# Mutations in a minibinder designed against a DUF3107 protein

The starting design was an 86-residue minibinder directed at a DUF3107 domain-containing protein from Actinomycetes, whose sequence here may represent a single domain.

Target: MEINIGVRQAPRELNLDIDITTEELDKLVNAALENGSPLRLSDSSGRSVVVPADAIGYVEVASAHTRRVGFGLVPE

Starting design: MSRKDLVTTLRFMSYIYKKRPKAAPYNRRRLGKIIEEVEDPEIKRELIRLHNESEAIGNSNLSEKEKRKLYKKVAKKLLKLAKKLQ

Computed backbone of the complex, before any changes:
Amino acid sequence: MEINIGVRQAPRELNLDIDITTEELDKLVNAALENGSPLRLSDSSGRSVVVPADAIGYVEVASAHTRRVGFGLVPE
Amino acid sequence: MSRKDLVTTLRFMSYIYKKRPKAAPYNRRRLGKIIEEVEDPEIKRELIRLHNESEAIGNSNLSEKEKRKLYKKVAKKLLKLAKKLQ
């Protein structure tokens, strides 16, 4: 599952490919925001990401049109 | 965006407006982009109304306490919409 996390005071969102269900992600995000605890996720490539609750700007479940090349789309 | 992905994202946006109102500008900006992707005109219209409500709150001269109360109302409406779409 691909997601975007907006981080407050950061110039770019985080784009992650995570290997959990949307139900599991919902529980993690709700718990982080409710408890003020960090949102802790592992990317499918093995990268660990920790976002402090007060730094979360938004969380979005991304569709297939998000590319993995940083800024914008790369033409073929 | 799938209906399931939209519902999950709207729930996250509701949580943010409710629990982290200082993040409202980031939440609103992302909501604006989601609106561009939504094809159902009734859903799109409801999201536009909520986006505009959030924008009005952010641009107001209201106190932080009053803005927090109003963002909680936006959060409740977003969650209601997400539940309707499930």

The binder's first helix lay against a target helix and strand. Its Phe12 and Ile16 met a nonpolar surface formed by target Leu25, Val29, Leu33, Ile56 and Val59, while its Arg11, Tyr15 and Lys19 made polar contacts with target Asp26 and Glu34. The second helix ran beside target Gly57 to Glu60 and the loop carrying Arg8, Gln9 and Glu13.

All structures and effects described here are computational predictions, and none was measured in the laboratory. Each round mutated the working design, meaning the best one so far, and was compared with it.

## Round 1: N27W

N27W was predicted to destabilize the complex severely. Asn27, in the binder's second helix, had only grazed target Gly57 and Tyr58, and with tryptophan no reliable binding arrangement emerged. There may have been too little room for an indole ring beside the target strand.

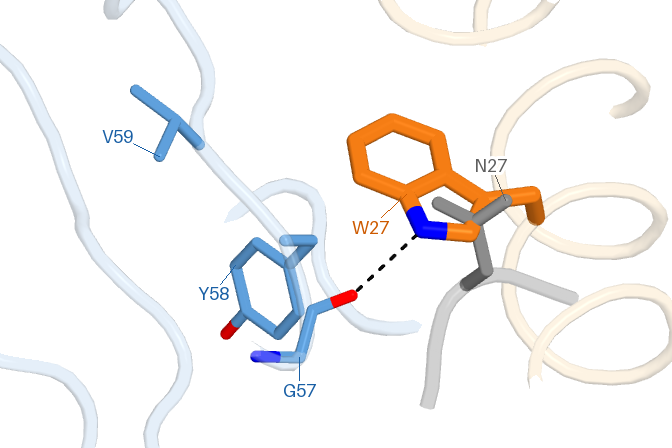
The N27W site near target Gly57, Tyr58 and Val59, with the old side chain in gray, the new one in orange and target residues in blue. Dashes in these pictures mark polar contacts in a single prediction; the text follows the consensus of the predictions, so the two can differ.

## Round 2: F12V

F12V brought a large predicted loss. Phe12, in the binder's first helix, had rested on target Leu25, Asp26, Val29 and Val59, whereas the variant could not be docked with confidence. Valine is short and β-branched, so it probably reached this patch poorly and supported the helix less well.

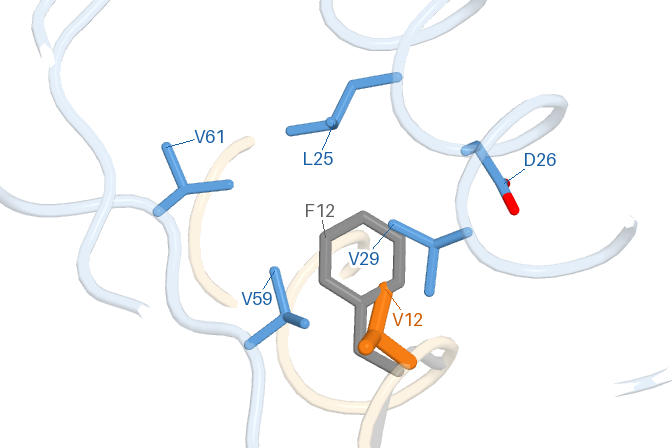
F12V laid onto the earlier design's pose, with target Leu25, Asp26, Val29, Val59 and Val61.

## Round 3: D5T

A large predicted loss followed D5T. Asp5, early in the binder's first helix, had lain against target Val61, and threonine left the binder's placement uncertain. Branching close to the backbone may have crowded this contact or disturbed the helix.

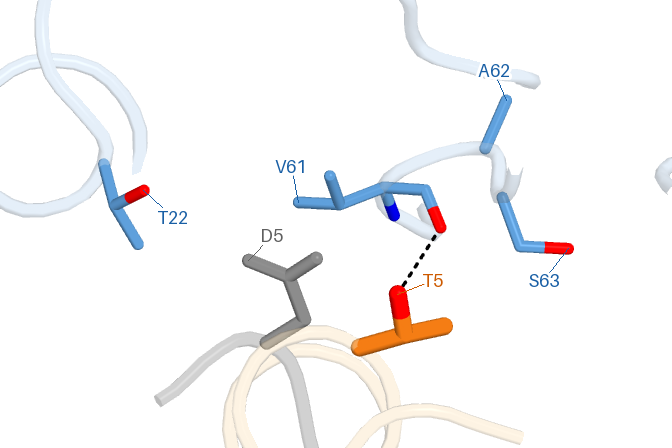
D5T beside target Thr22, Val61, Ala62 and Ser63.

## Round 4: I16Y

I16Y was predicted to destabilize the complex strongly. The binder's Ile16 had packed against target Leu33 and Ile56, but the tyrosine variant had no dependable orientation. A long, hydroxyl-bearing ring plausibly fitted this nonpolar site less well than a compact aliphatic side chain.

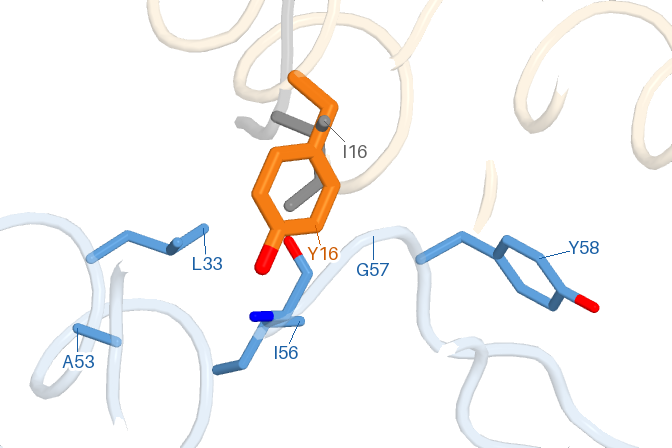
I16Y among target Leu33, Ala53, Ile56, Gly57 and Tyr58.

## Round 5: M1P

M1P gave a predicted gain and entered the working design. The binder's terminal Met1 had touched target Glu60, whereas proline made no lasting contact. Binder Asp5 meanwhile acquired a hydrogen bond to the backbone of target Ser63, suggesting an indirect benefit, perhaps from a stiffer terminus.

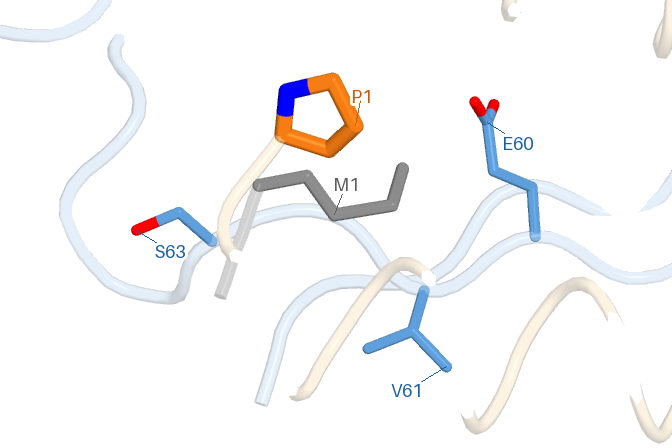
M1P near target Glu60, Val61 and Ser63.

## Round 6: N27M

With N27M, the predicted loss was large. The light contact of binder Asn27 with target Gly57 and Tyr58 gave way to an ill-defined complex. Methionine is flexible, yet it fared badly as tryptophan had, hinting that this position needed a short or polar side chain.

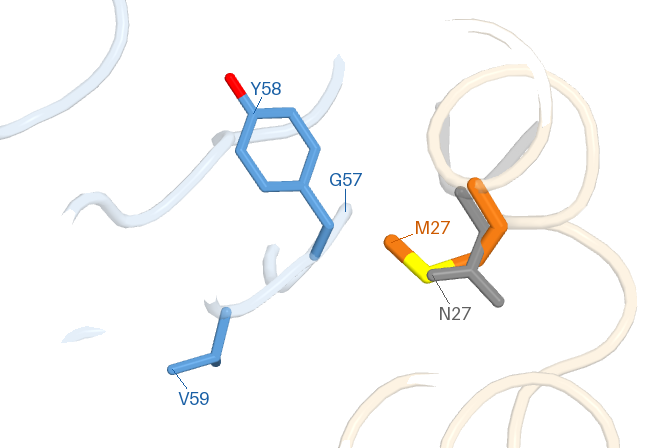
N27M superimposed on the earlier design's pose, with target Gly57, Tyr58 and Val59.

## Round 7: Y15F

Y15F was predicted to destabilize the complex substantially. Tyr15, in the binder's first helix, had hydrogen-bonded to target Asp26 and packed against Asp26 and Asn30. Phenylalanine yielded no trustworthy placement. Because the residues differ only by a hydroxyl, that hydrogen bond appeared important.

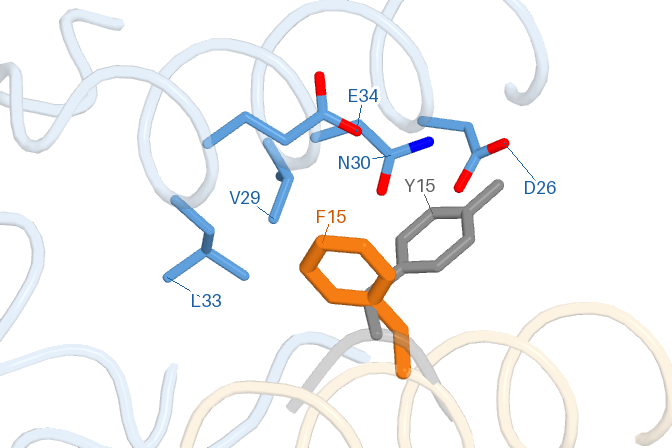
Y15F facing target Asp26, Val29, Asn30, Leu33 and Glu34.

## Round 8: D5Y and N27L

Together, D5Y and N27L produced a large predicted loss. Binder Asp5 had contacted target Val61 and the Ser63 backbone, and binder Asn27 had brushed Gly57 and Tyr58. The double mutant could not be positioned reliably. Both replacements added bulk, but their effects could not be separated.

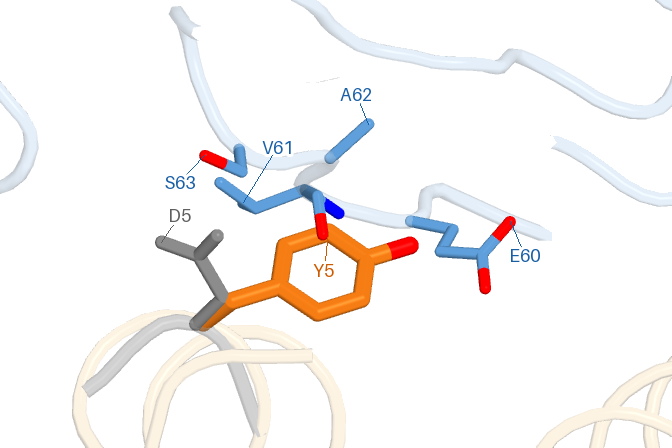
D5Y laid onto the earlier design's pose, with target Glu60, Val61, Ala62 and Ser63.

## Round 9: F12L

F12L was predicted to stabilize the complex and was carried forward. Leucine kept the packing against target Leu25, Val29 and Val59 but no longer touched Asp26. Binder Lys4 and Ile16 picked up contacts with target Thr22 and Ile56, respectively, while the bond from binder Asp5 to Ser63 disappeared. Longer than valine and less bulky than phenylalanine, leucine may have filled the patch while letting the helix settle.

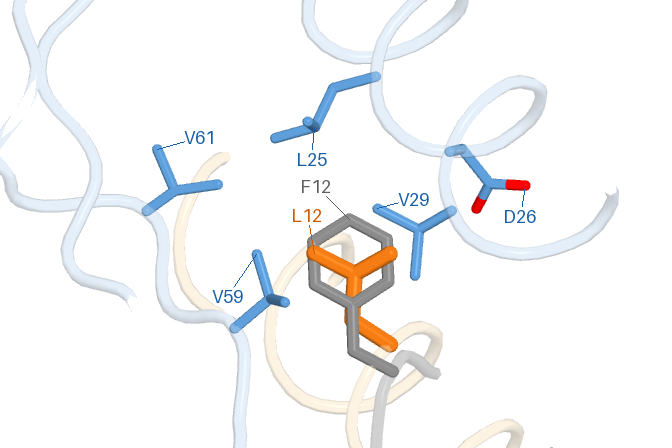
F12L against target Leu25, Asp26, Val29, Val59 and Val61.

## Round 10: Y15V

Y15V led to a large predicted loss. Valine packed against target Asn30 and Leu33 but lacked the tyrosine's hydrogen bond to Asp26. Neighboring contacts shifted too: binder Leu12 met target Asp26, Lys4 left Thr22, and Ile16 exchanged Leu33 and Ile56 for Tyr58. As with phenylalanine, nonpolar contact apparently could not replace the hydroxyl.

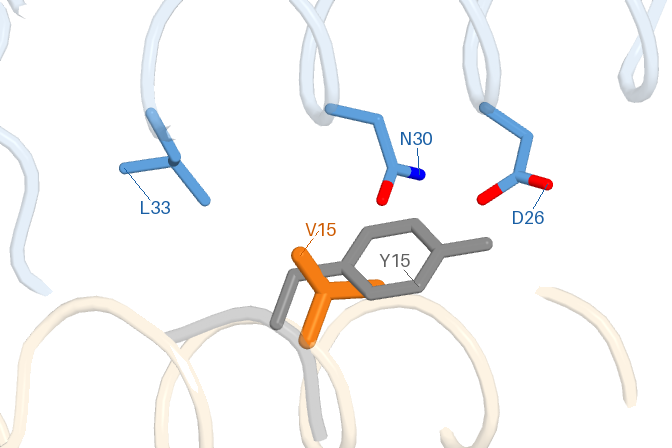
Y15V beside target Asp26, Asn30 and Leu33.

## Round 11: K19E

The charge reversal K19E was predicted to destabilize the complex severely. Lys19, late in the binder's first helix, had lain against target Leu33 and formed a salt bridge with Glu34. The variant had no well-defined binding mode, probably because attraction to Glu34 became repulsion.

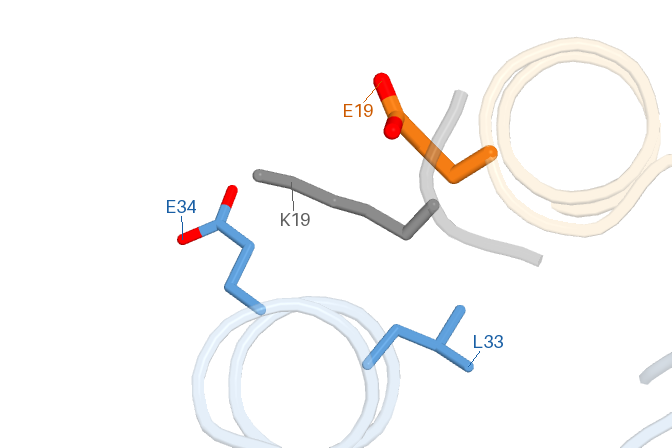
K19E near target Leu33 and Glu34.

## Round 12: R30E

R30E left predicted stability about the same and was not retained. Arg30, in the binder's second helix, had formed salt bridges with target Glu13 and Glu60. Glutamate put a like charge near both, but kept the packing against Tyr58 and Glu60 and hydrogen-bonded to target Tyr58 and His65. Binder Pro1 and Thr9 also reached target Ala64, and Asp5 bonded to Ser63. These additions may have offset the unfavorable charge.

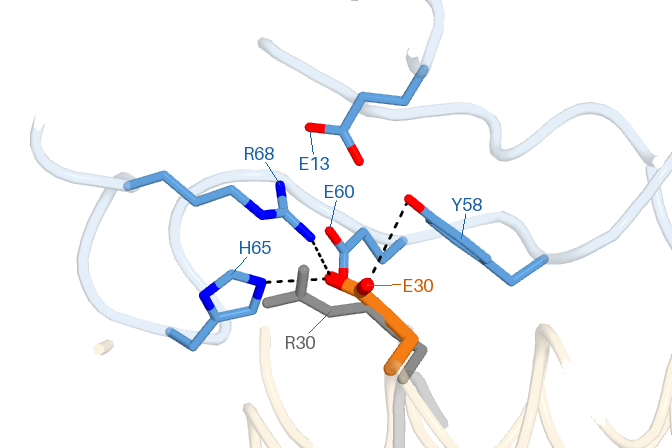
R30E among target Glu13, Tyr58, Glu60, His65 and Arg68.

## Round 13: R20Q

R20Q was essentially neutral in the predictions and was set aside. In the working design, Arg20, in the loop after the binder's first helix, touched target Leu33 and formed a salt bridge with Asp54. Glutamine packed against both and hydrogen-bonded to the backbone of Ala53 and Ile56, while binder Ala23 reached target Arg8. The salt bridge therefore seemed replaceable.

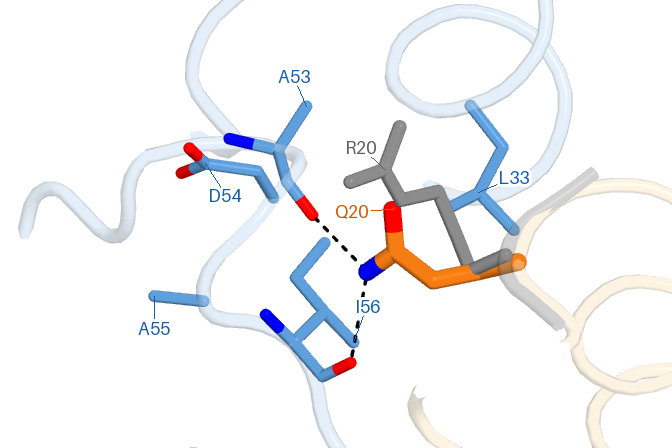
R20Q beside target Leu33 and Ala53 to Ile56.

## Round 14: S2N and R20L

S2N with R20L gave a predicted gain, and both joined the working design. Binder Ser2 had grazed target Ser63, whereas asparagine made no persistent contact. Leu20 gave up the salt bridge and packed against target Leu33, Asp54 and Ile56. Binder Ile16 lost target Leu33 but gained Tyr58, and binder Asn27 formed a backbone-to-backbone hydrogen bond with Gly57. Added nonpolar packing was a plausible cause, although neither mutation was tested alone.

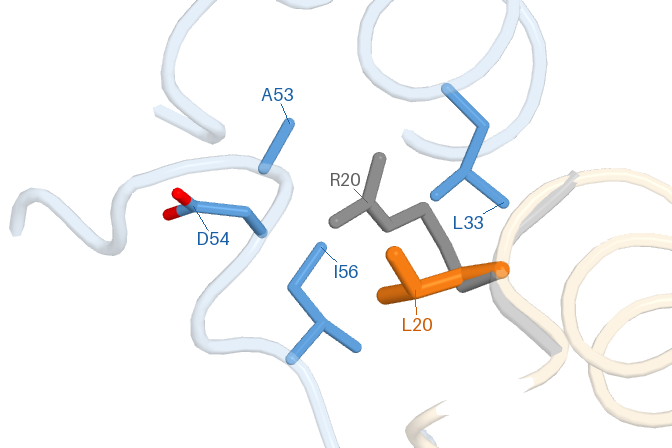
R20L against target Leu33, Ala53, Asp54 and Ile56.

## Round 15: R30W

A large predicted loss accompanied R30W. Tryptophan still packed against target Tyr58 and Glu60 and hydrogen-bonded to Glu60, but the salt bridges and the hydrogen bond to Tyr58 vanished. So did the backbone bond between binder Asn27 and target Gly57. Since glutamate had been tolerated, the rigid ring's bulk or the missing bond to Tyr58 seemed a likelier cause than lost positive charge alone.

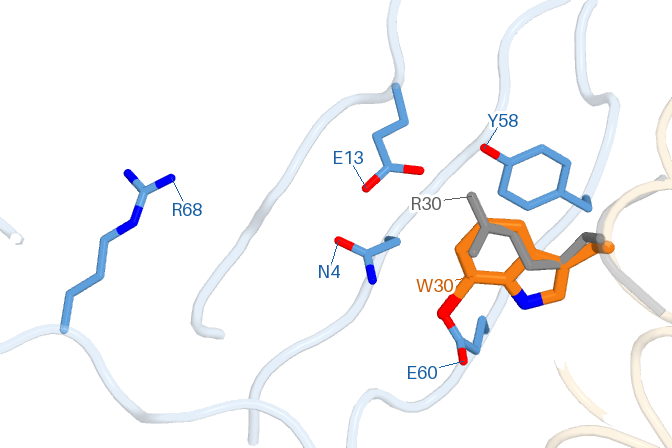
R30W among target Asn4, Glu13, Tyr58, Glu60 and Arg68.

## Round 16: K22I

K22I made no appreciable predicted difference and was not kept. Lys22, in the binder's second helix, had only skimmed target Arg8, and isoleucine packed against it more fully. Closer contact with this loop apparently added little.

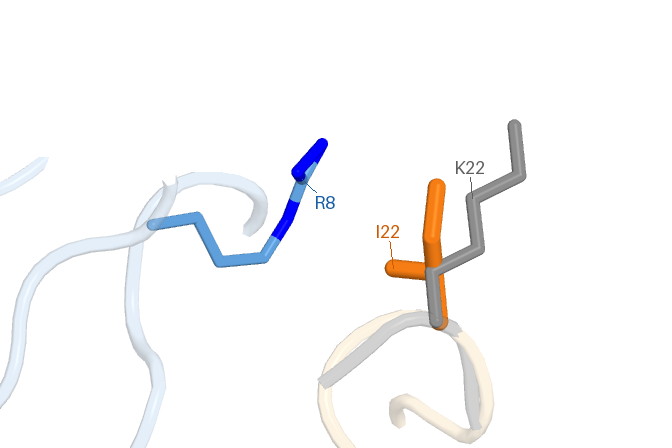
K22I next to target Arg8.

## Round 17: D5A

D5A was predicted to stabilize the complex and was adopted. Alanine touched target Val61 just as aspartate had, so the contacts did not explain the gain. Unlike threonine, alanine is unbranched and favors helices, and its methyl group may suit a nonpolar neighbor better than a carboxylate does.

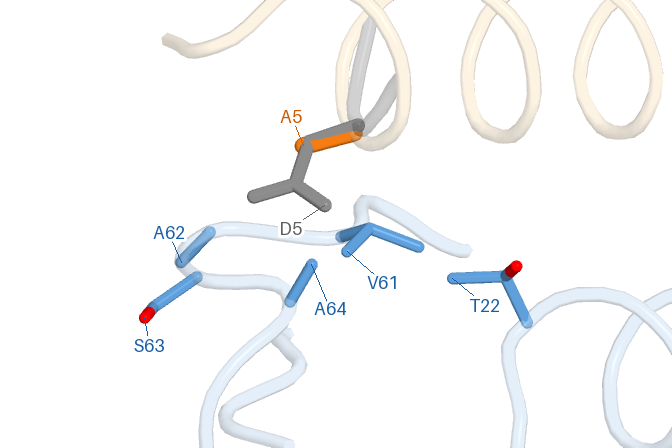
D5A near target Thr22 and Val61 to Ala64.

## Round 18: R11H

R11H resulted in a predicted loss. Arg11, in the binder's first helix, had formed a salt bridge with target Asp26, which histidine hardly reached. Being shorter and mostly uncharged at neutral pH, histidine was probably a poor partner for the carboxylate.

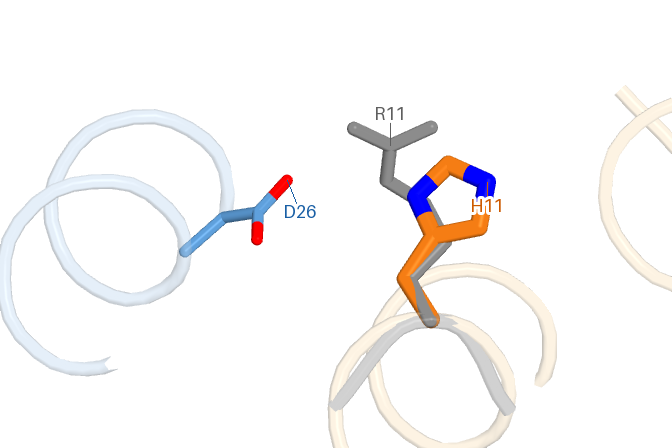
R11H facing target Asp26.

## Round 19: I16Q

I16Q was predicted to destabilize the complex greatly. Binder Ile16 had been packing against target Ile56 and Tyr58, and glutamine left no convincing bound arrangement. Together with the tyrosine result, this suggested that the site needed a compact, nonpolar side chain.

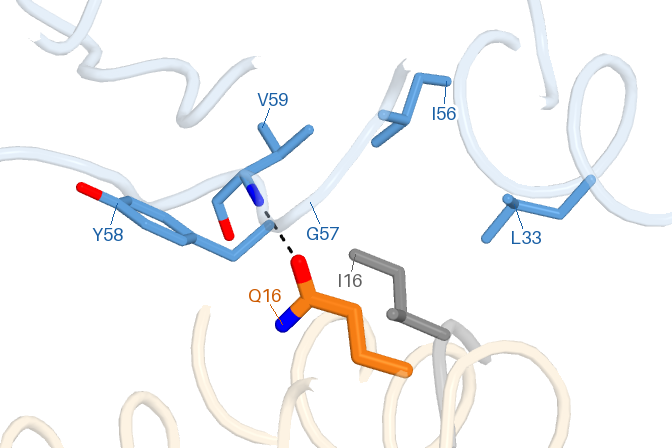
I16Q among target Leu33 and Ile56 to Val59.

## The final design and what the target favors

The best design came from round 17 and carried M1P, S2N, D5A, F12L and R20L. Its interface was modelled with confidence, and the predicted gain over the starting design was large.

Final design: PNRKALVTTLRLMSYIYKKLPKAAPYNRRRLGKIIEEVEDPEIKRELIRLHNESEAIGNSNLSEKEKRKLYKKVAKKLLKLAKKLQ

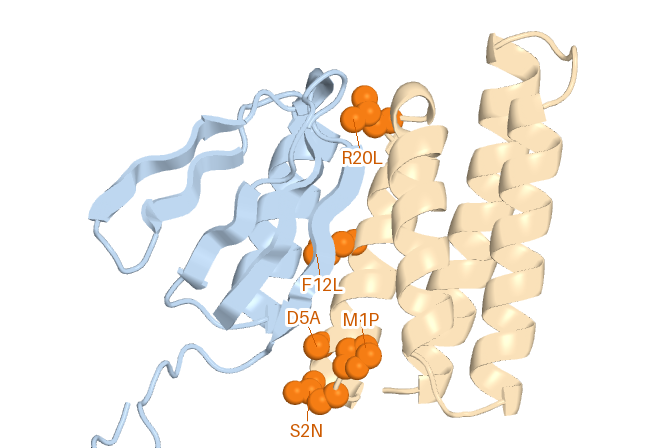
The final complex, with the target in pale blue, the binder in pale orange and the side chains that differ from the start as orange spheres.

The predictions favored an aliphatic center: binder Leu12 against target Leu25, Val29 and Val59, and binder Ile16 against Ile56 and Tyr58. Small Ala5 suited target Val61, and proline was preferred at the binder's terminus. Leu20 extended the packing to target Leu33, although its benefit was seen only together with S2N.

Along the acidic target helix, the predictions favored the hydroxyl of binder Tyr15 and the charge of Arg11 beside Asp26, with Lys19 opposite Glu34. Against the target strand, they favored keeping binder Asn27, whose backbone bonded to Gly57. Position 30 tolerated either arginine or glutamate, both of which hydrogen-bonded to target Tyr58.

The models argued against β-branched residues at binder positions 5 and 12, polar or aromatic replacements at 16, large hydrophobic residues at 27 and tryptophan at 30. They also disfavored removing the partners of target Asp26 or placing a negative charge opposite Glu34.